# A minibinder for the helical surface of CCR4-NOT subunit 11

A phenylalanine sits amid the helices of this site, with aliphatic side chains nearby and several arginines beyond them. It belongs to CCR4-NOT transcription complex subunit 11 from Enterobius vermicularis, the target of a 73-residue minibinder. All structures and binding outcomes here are computed, and none is measured.

Target sequence, possibly a single domain: MLFQQVDVPQEYLNRFISSCVQRCDDPTLTSASLCRQVRVICVFLSSLMRNKTWNVHPLSIELQSFALKYSNVREAASLYQAILIAMQSEIPKNETEVHPSLKAD

Starting binder: NFFFFFFSSSSPAAALLKLMSFFYPQGREILREIAEDDDDDDEVEELEEDFATLLAAAAEDTAAAIEEEARKQ

Each candidate carries substitutions in the template, the best binder so far. The starting design has no reliable pose on the target.

## Binder helices 2 and 3

The first candidate, F22L+F51N, replaces an aromatic residue in each of these helices, neither with known contacts. By the model's reckoning, it is a weaker binder than the template. Its pose is also uncertain, so no contact explains the loss.

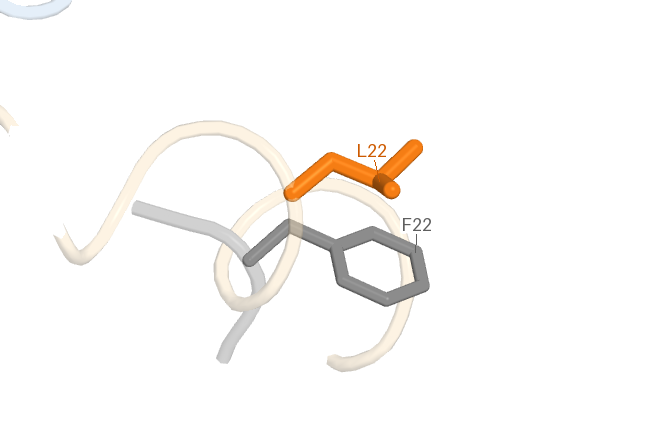
F22L, with the old binder overlaid on the new pose (old side chain gray, new orange); target residues, blue in these close-ups, are too distant to appear. Only one of the repeated predictions is pictured each time, with dashes for its possible hydrogen bonds; the discussion ignores those that don't recur across predictions.

K18I exchanges a charge in helix 2 for a branched hydrocarbon, again with no established contacts to lose. The variant is predicted to bind about as well as the template. It remains unsettled on the target and is dropped.

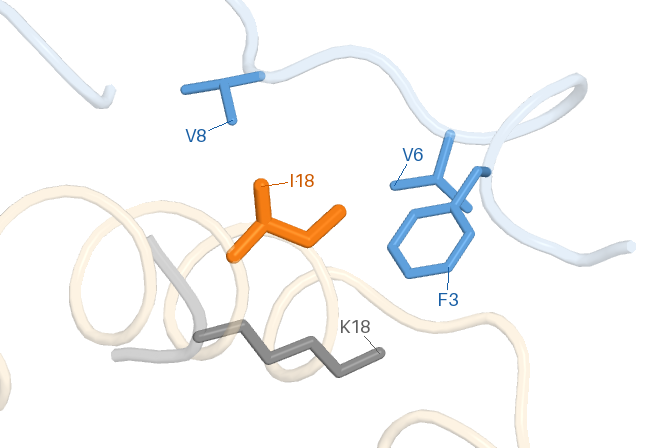
K18I with target Phe3, Val6 and Val8.

A63L enlarges an alanine in helix 3 whose partners are likewise unknown. The predicted advantage goes to the variant, which becomes the template. Binder Leu63 makes no consistent target contact, so its effect may be indirect, perhaps through steadying the binder's fold.

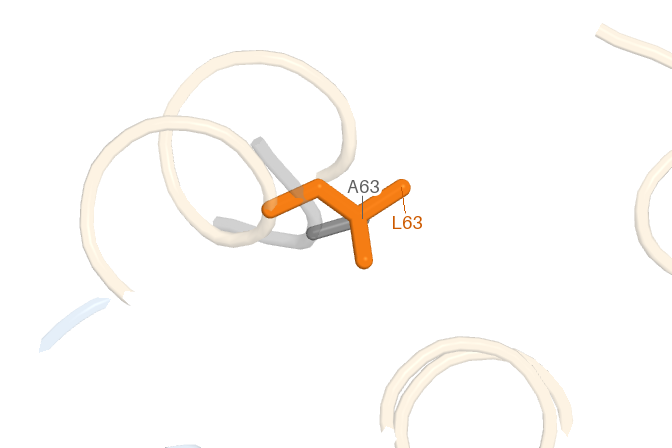
A63L, with no target residue near enough to draw.

## Helix 3 and the target's arginines

I66E+E69T alters two residues late in helix 3. Binder Ile66 rests on target Tyr12, while binder Glu69 forms a salt bridge with target Arg15 but lies near the like charge of target Glu11. The predicted result is a loss of binding. The pose becomes uncertain, plausibly because a hydrophobic contact and an ion pair disappear together.

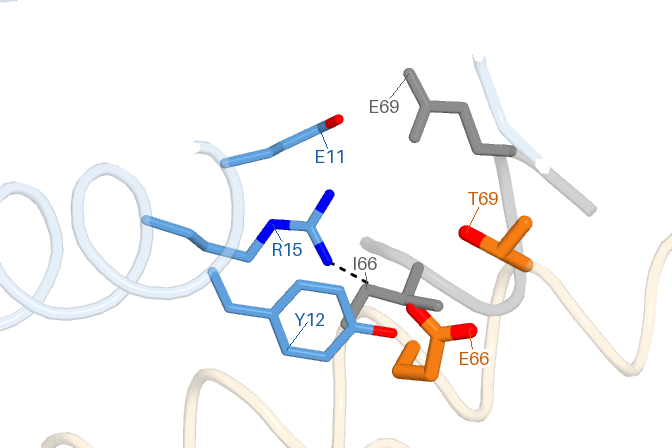
I66E+E69T with target Glu11, Tyr12 and Arg15.

In L47Y+A57G, the outgoing helix 3 residues lie against target Arg36 and Arg23, respectively. The model makes this candidate the stronger binder, and both substitutions are kept. Binder Tyr47 touches target Val40 as well as Arg36, and the Gly57 backbone hydrogen-bonds to target Arg23. Elsewhere, binder Phe23 reaches target Leu13, and binder Asp50 pairs with target Arg36. The broader ring and the more accessible backbone may each help, but their shares cannot be separated.

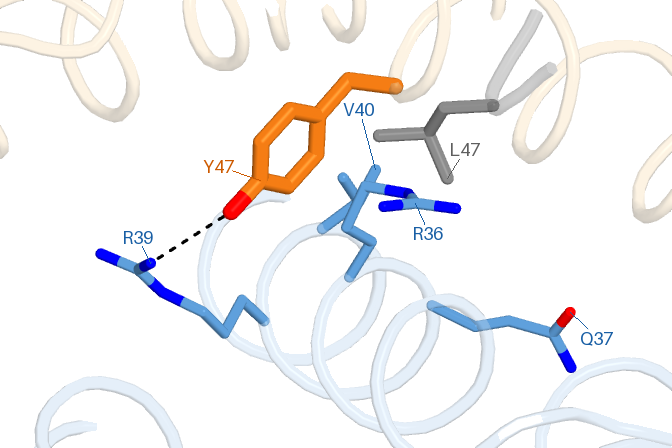
L47Y with target Arg36, Gln37, Arg39 and Val40.

## The patch around target Phe16 and Phe44

L19E+F23Q makes two helix 2 positions polar. Binder Leu19 touches target Val8, Leu13 and Phe16, and binder Phe23 touches target Leu13, Phe16 and Phe44. This variant is computed to bind more weakly. The pose shifts: Glu19 only grazes target Val6, Gln23 finds no lasting partner, and binder Ile30 leaves target Phe44. A hydrophobic patch probably cannot repay the cost of stripping water from these polar groups.

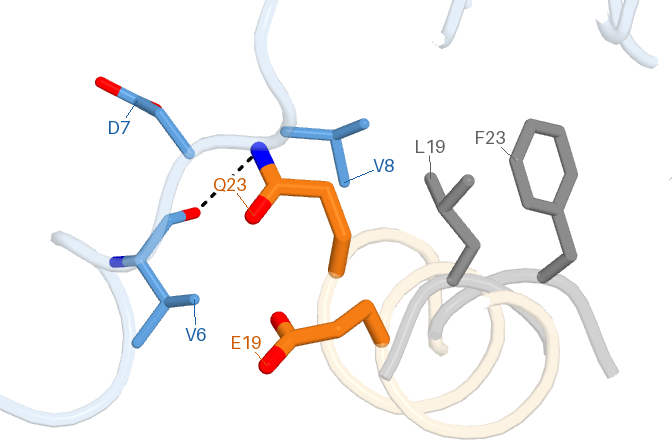
F23Q and L19E, with the old binder overlaid on the new pose, beside target Val6, Asp7 and Val8.

Q26N shortens a helix 2 side chain that leans on target Phe44. In predicted binding, variant and template roughly tie, and the template stays. Asn26 merely brushes target Phe3 and Phe44, while one salt bridge is gained and another lost elsewhere. Close packing at position 26 appears dispensable.

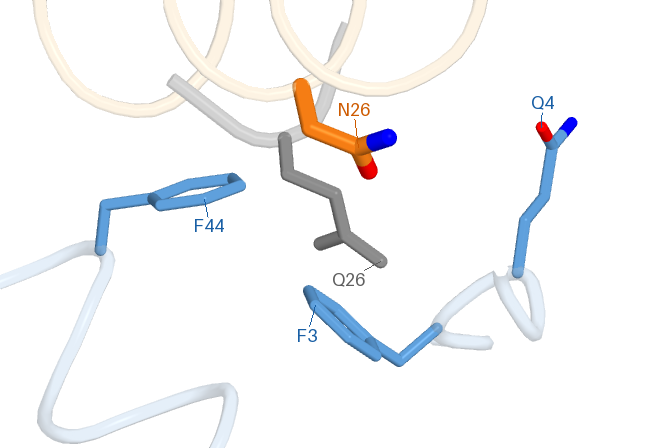
Q26N with target Phe3, Gln4 and Phe44.

Q26L+E46N makes that position hydrophobic and neutralizes binder Glu46, which packs and forms a salt bridge with target Arg36. Adopting the pair would leave predicted binding essentially unchanged, so neither is kept. Leu26 still meets target Phe44, and Asn46 lies against Arg36 without the ion pair. Both positions seem tolerant, although opposing effects could cancel.

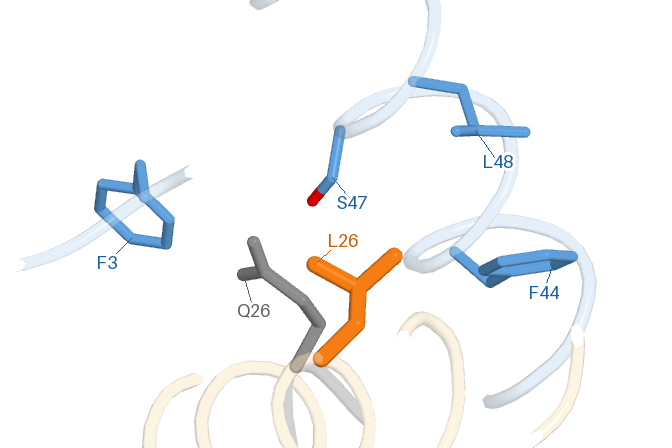
Q26L with target Phe3, Phe44, Ser47 and Leu48.

F23L+D50R trims the binder's ring on target Leu13, Phe16 and Phe44, and reverses the charge paired with target Arg36. The model rates the candidate about equal to the template, which stands. Leu23 loses Leu13 but holds both phenylalanines, suggesting that hydrophobic character matters more here than aromaticity. Binder Arg50 packs against target Arg36 and Gln37 and hydrogen-bonds to the latter, perhaps offsetting the lost salt bridge.

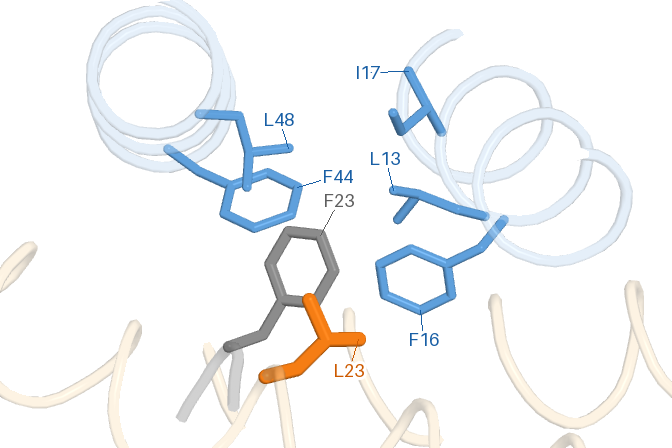
F23L with target Leu13, Phe16, Ile17, Phe44 and Leu48.

## From target Arg15 to the binder's N-terminal end

D50H+T62I removes the same salt bridge and also replaces binder Thr62, which touches target Arg15 and Phe16 and hydrogen-bonds to the Phe16 backbone. The variant is predicted to be a much weaker binder, and no reliable pose survives. Since position 50 has already tolerated losing its acid, suspicion falls on the bulkier Ile62, which lacks a hydroxyl. A poor fit of histidine cannot be excluded.

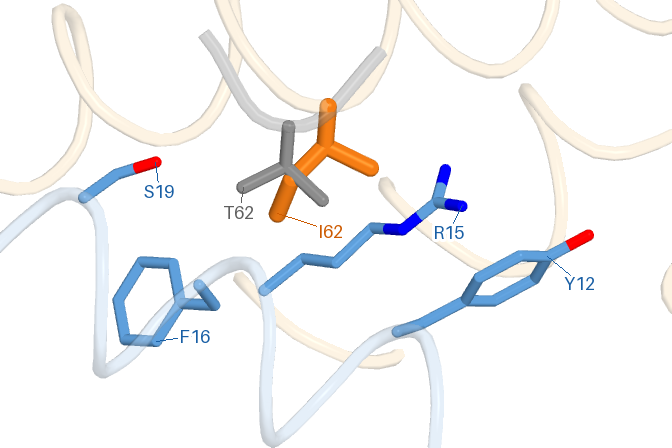
T62I with target Tyr12, Arg15, Phe16 and Ser19.

F2S removes a helix 1 ring that has no regular contact with the target. The computed comparison is about even, and the template is retained. Ser2 is equally disengaged, as befits a position outside the interface.

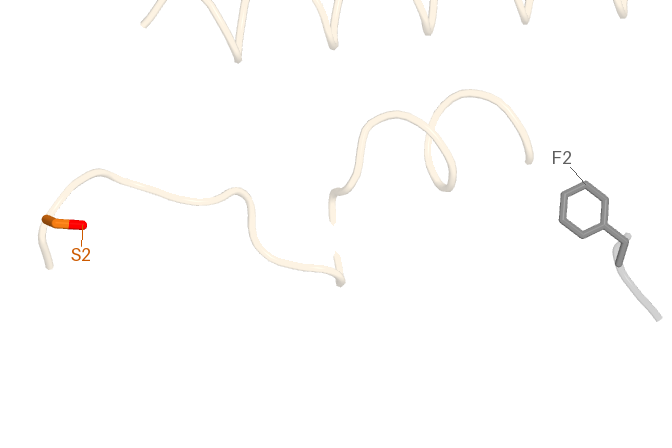
F2S, with the old binder overlaid on the new pose and no target residue close enough to draw.

A15S+L16V changes neighbors in helix 2. Binder Ala15 sits against target Val8 and Tyr12, whereas binder Leu16 has no persistent target contact. The prediction is a large improvement in binding, and this candidate becomes the template. Ser15 keeps the same partners, and Val16 gains none. Farther along, binder Leu19 now reaches target Tyr12, and binder Leu31 and Ile34 meet target Arg36, which loses its salt bridge to binder Asp50. Helix 2 may seat more snugly, though neither substitution can be credited alone.

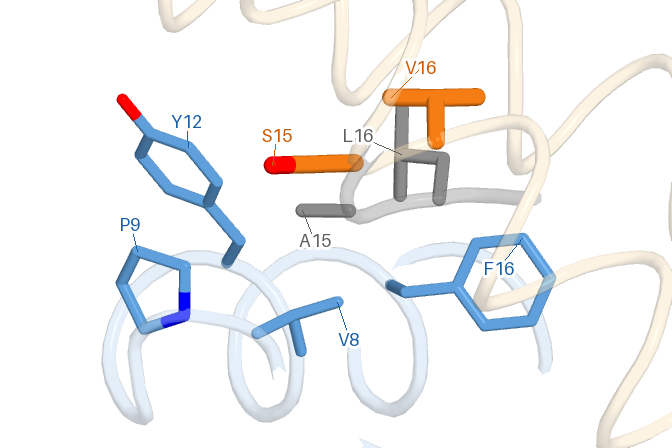
A15S+L16V with target Val8, Pro9, Tyr12 and Phe16.

## Around target Arg36, Val40 and Tyr12

Q26N+I34L again shortens the glutamine on target Phe44 and reshapes binder Ile34, which lies against target Arg36 and Arg39. By the model's estimate, the variant binds far more weakly. Asn26 still touches Phe44, but Leu34 trades Arg36 for target Val40 and Glu75. Binder Phe23, Ile30 and Leu31 each lose a contact, and binder Asp37 approaches the like charge of target Glu75. Q26N was neutral on an earlier template, so the altered branching at position 34 is the likelier cause.

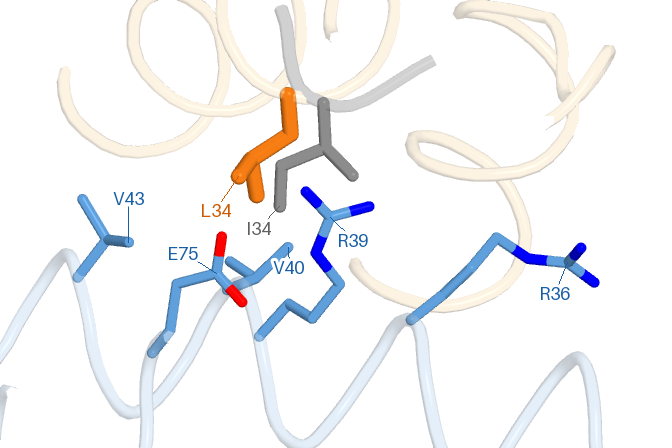
I34L with target Arg36, Arg39, Val40, Val43 and Glu75.

F51N+A59M acts on helix 3, where binder Phe51 covers target Val40 and hydrogen-bonds through its backbone to target Gln37, and binder Ala59 grazes target Phe16. This candidate, too, is expected to be a much weaker binder. Asn51 loses the hydrogen bond and scarcely reaches Val40, Met59 adds no contact, and binder Phe22, Phe23 and Gln26 each lose a partner. Both candidates containing F51N fare worse, which suggests that the ring matters, although neither isolates it.

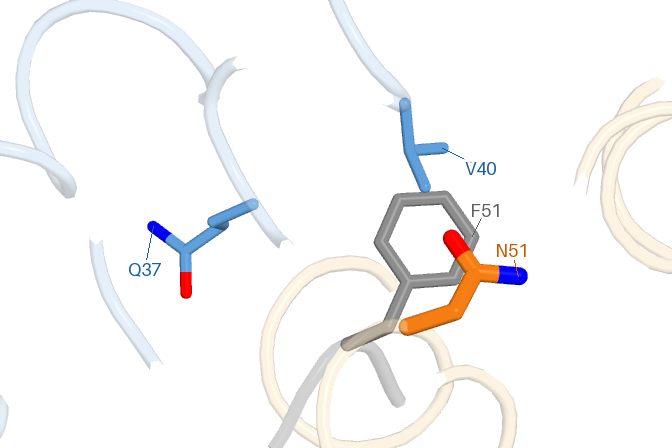
F51N with target Gln37 and Val40.

F3A+E46A truncates two binder residues, in helices 1 and 3, that have no stable target contact in this template. Predicted binding is close to a tie, and the pair is set aside. Ala3 stays clear of the target, while Ala46 touches target Arg36. That arginine exchanges binder Leu31, Ile34 and Asp38 for a salt bridge with binder Glu43, so it seems able to accept alternative partners.

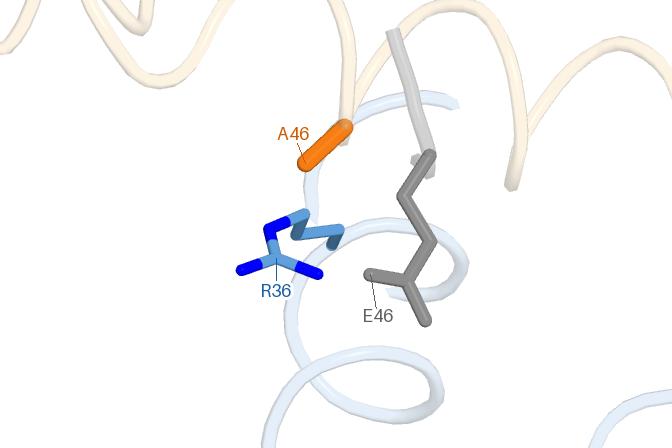
E46A with target Arg36.

M20H+I66L replaces binder Met20, which rests on target Phe16, and binder Ile66, on target Tyr12. Making these substitutions would lower predicted binding. Leu66 keeps Tyr12, but His20 hardly reaches Phe16. Binder Tyr47 and Phe51 lose their backbone hydrogen bonds to target Gln37, though binder Asp50 gains one, and binder Leu54 leaves target Ile41. Polar histidine may cover Phe16 poorly, but the change in shape at position 66 could also contribute.

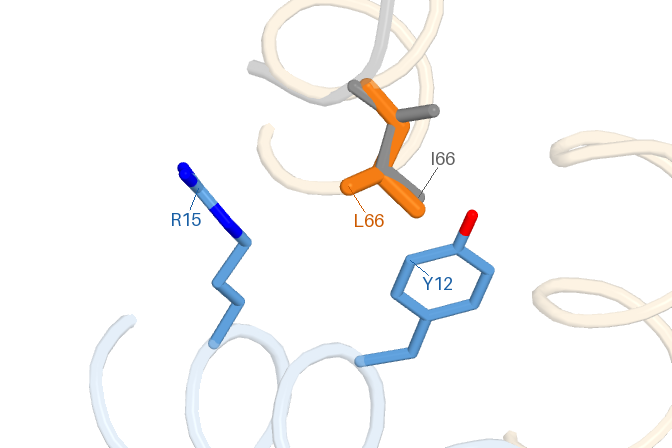
I66L with target Tyr12 and Arg15.

## What the target wants from a binder

The best design carries A15S+L16V+L47Y+A57G+A63L. It is predicted to bind far better than the start, with a confidently modelled interface.

Final binder: NFFFFFFSSSSPAASVLKLMSFFYPQGREILREIAEDDDDDDEVEEYEEDFATLLAGAAEDTLAAIEEEARKQ

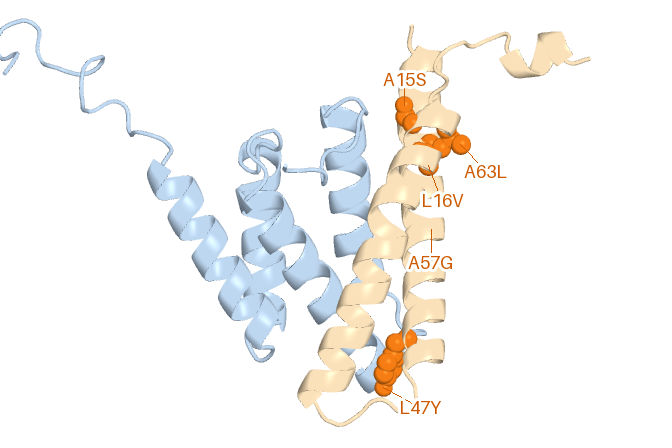
The final complex, with the target pale blue, the binder pale orange and side chains that differ from the start as orange spheres.

The predictions favor continuous hydrophobic cover over target Val8, Tyr12, Leu13, Phe16, Val40 and Phe44. Binder Leu19, Met20, Phe22, Phe23 and Ile30 supply it from helix 2, and Phe51, Leu54, Leu55, Ala58 and Ile66 extend the packing from helix 3. Leucine appears acceptable at binder position 23, and small residues fit at 15 and 57.

Around target Arg36 and Arg39, the favored design combines packing by binder Leu31, Ile34 and Tyr47 with salt bridges from binder Asp38 and Asp40. Target Arg23 takes a salt bridge from binder Asp61 and a backbone hydrogen bond from Gly57. Binder positions 2, 3, 26 and 46 look permissive, while 16 and 63 may matter without touching the target.

The predictions argue against polar replacements at binder positions 19, 20, 23, 51 and 66, and against I34L and T62I. Each of these warnings comes from paired substitutions and is therefore an inference.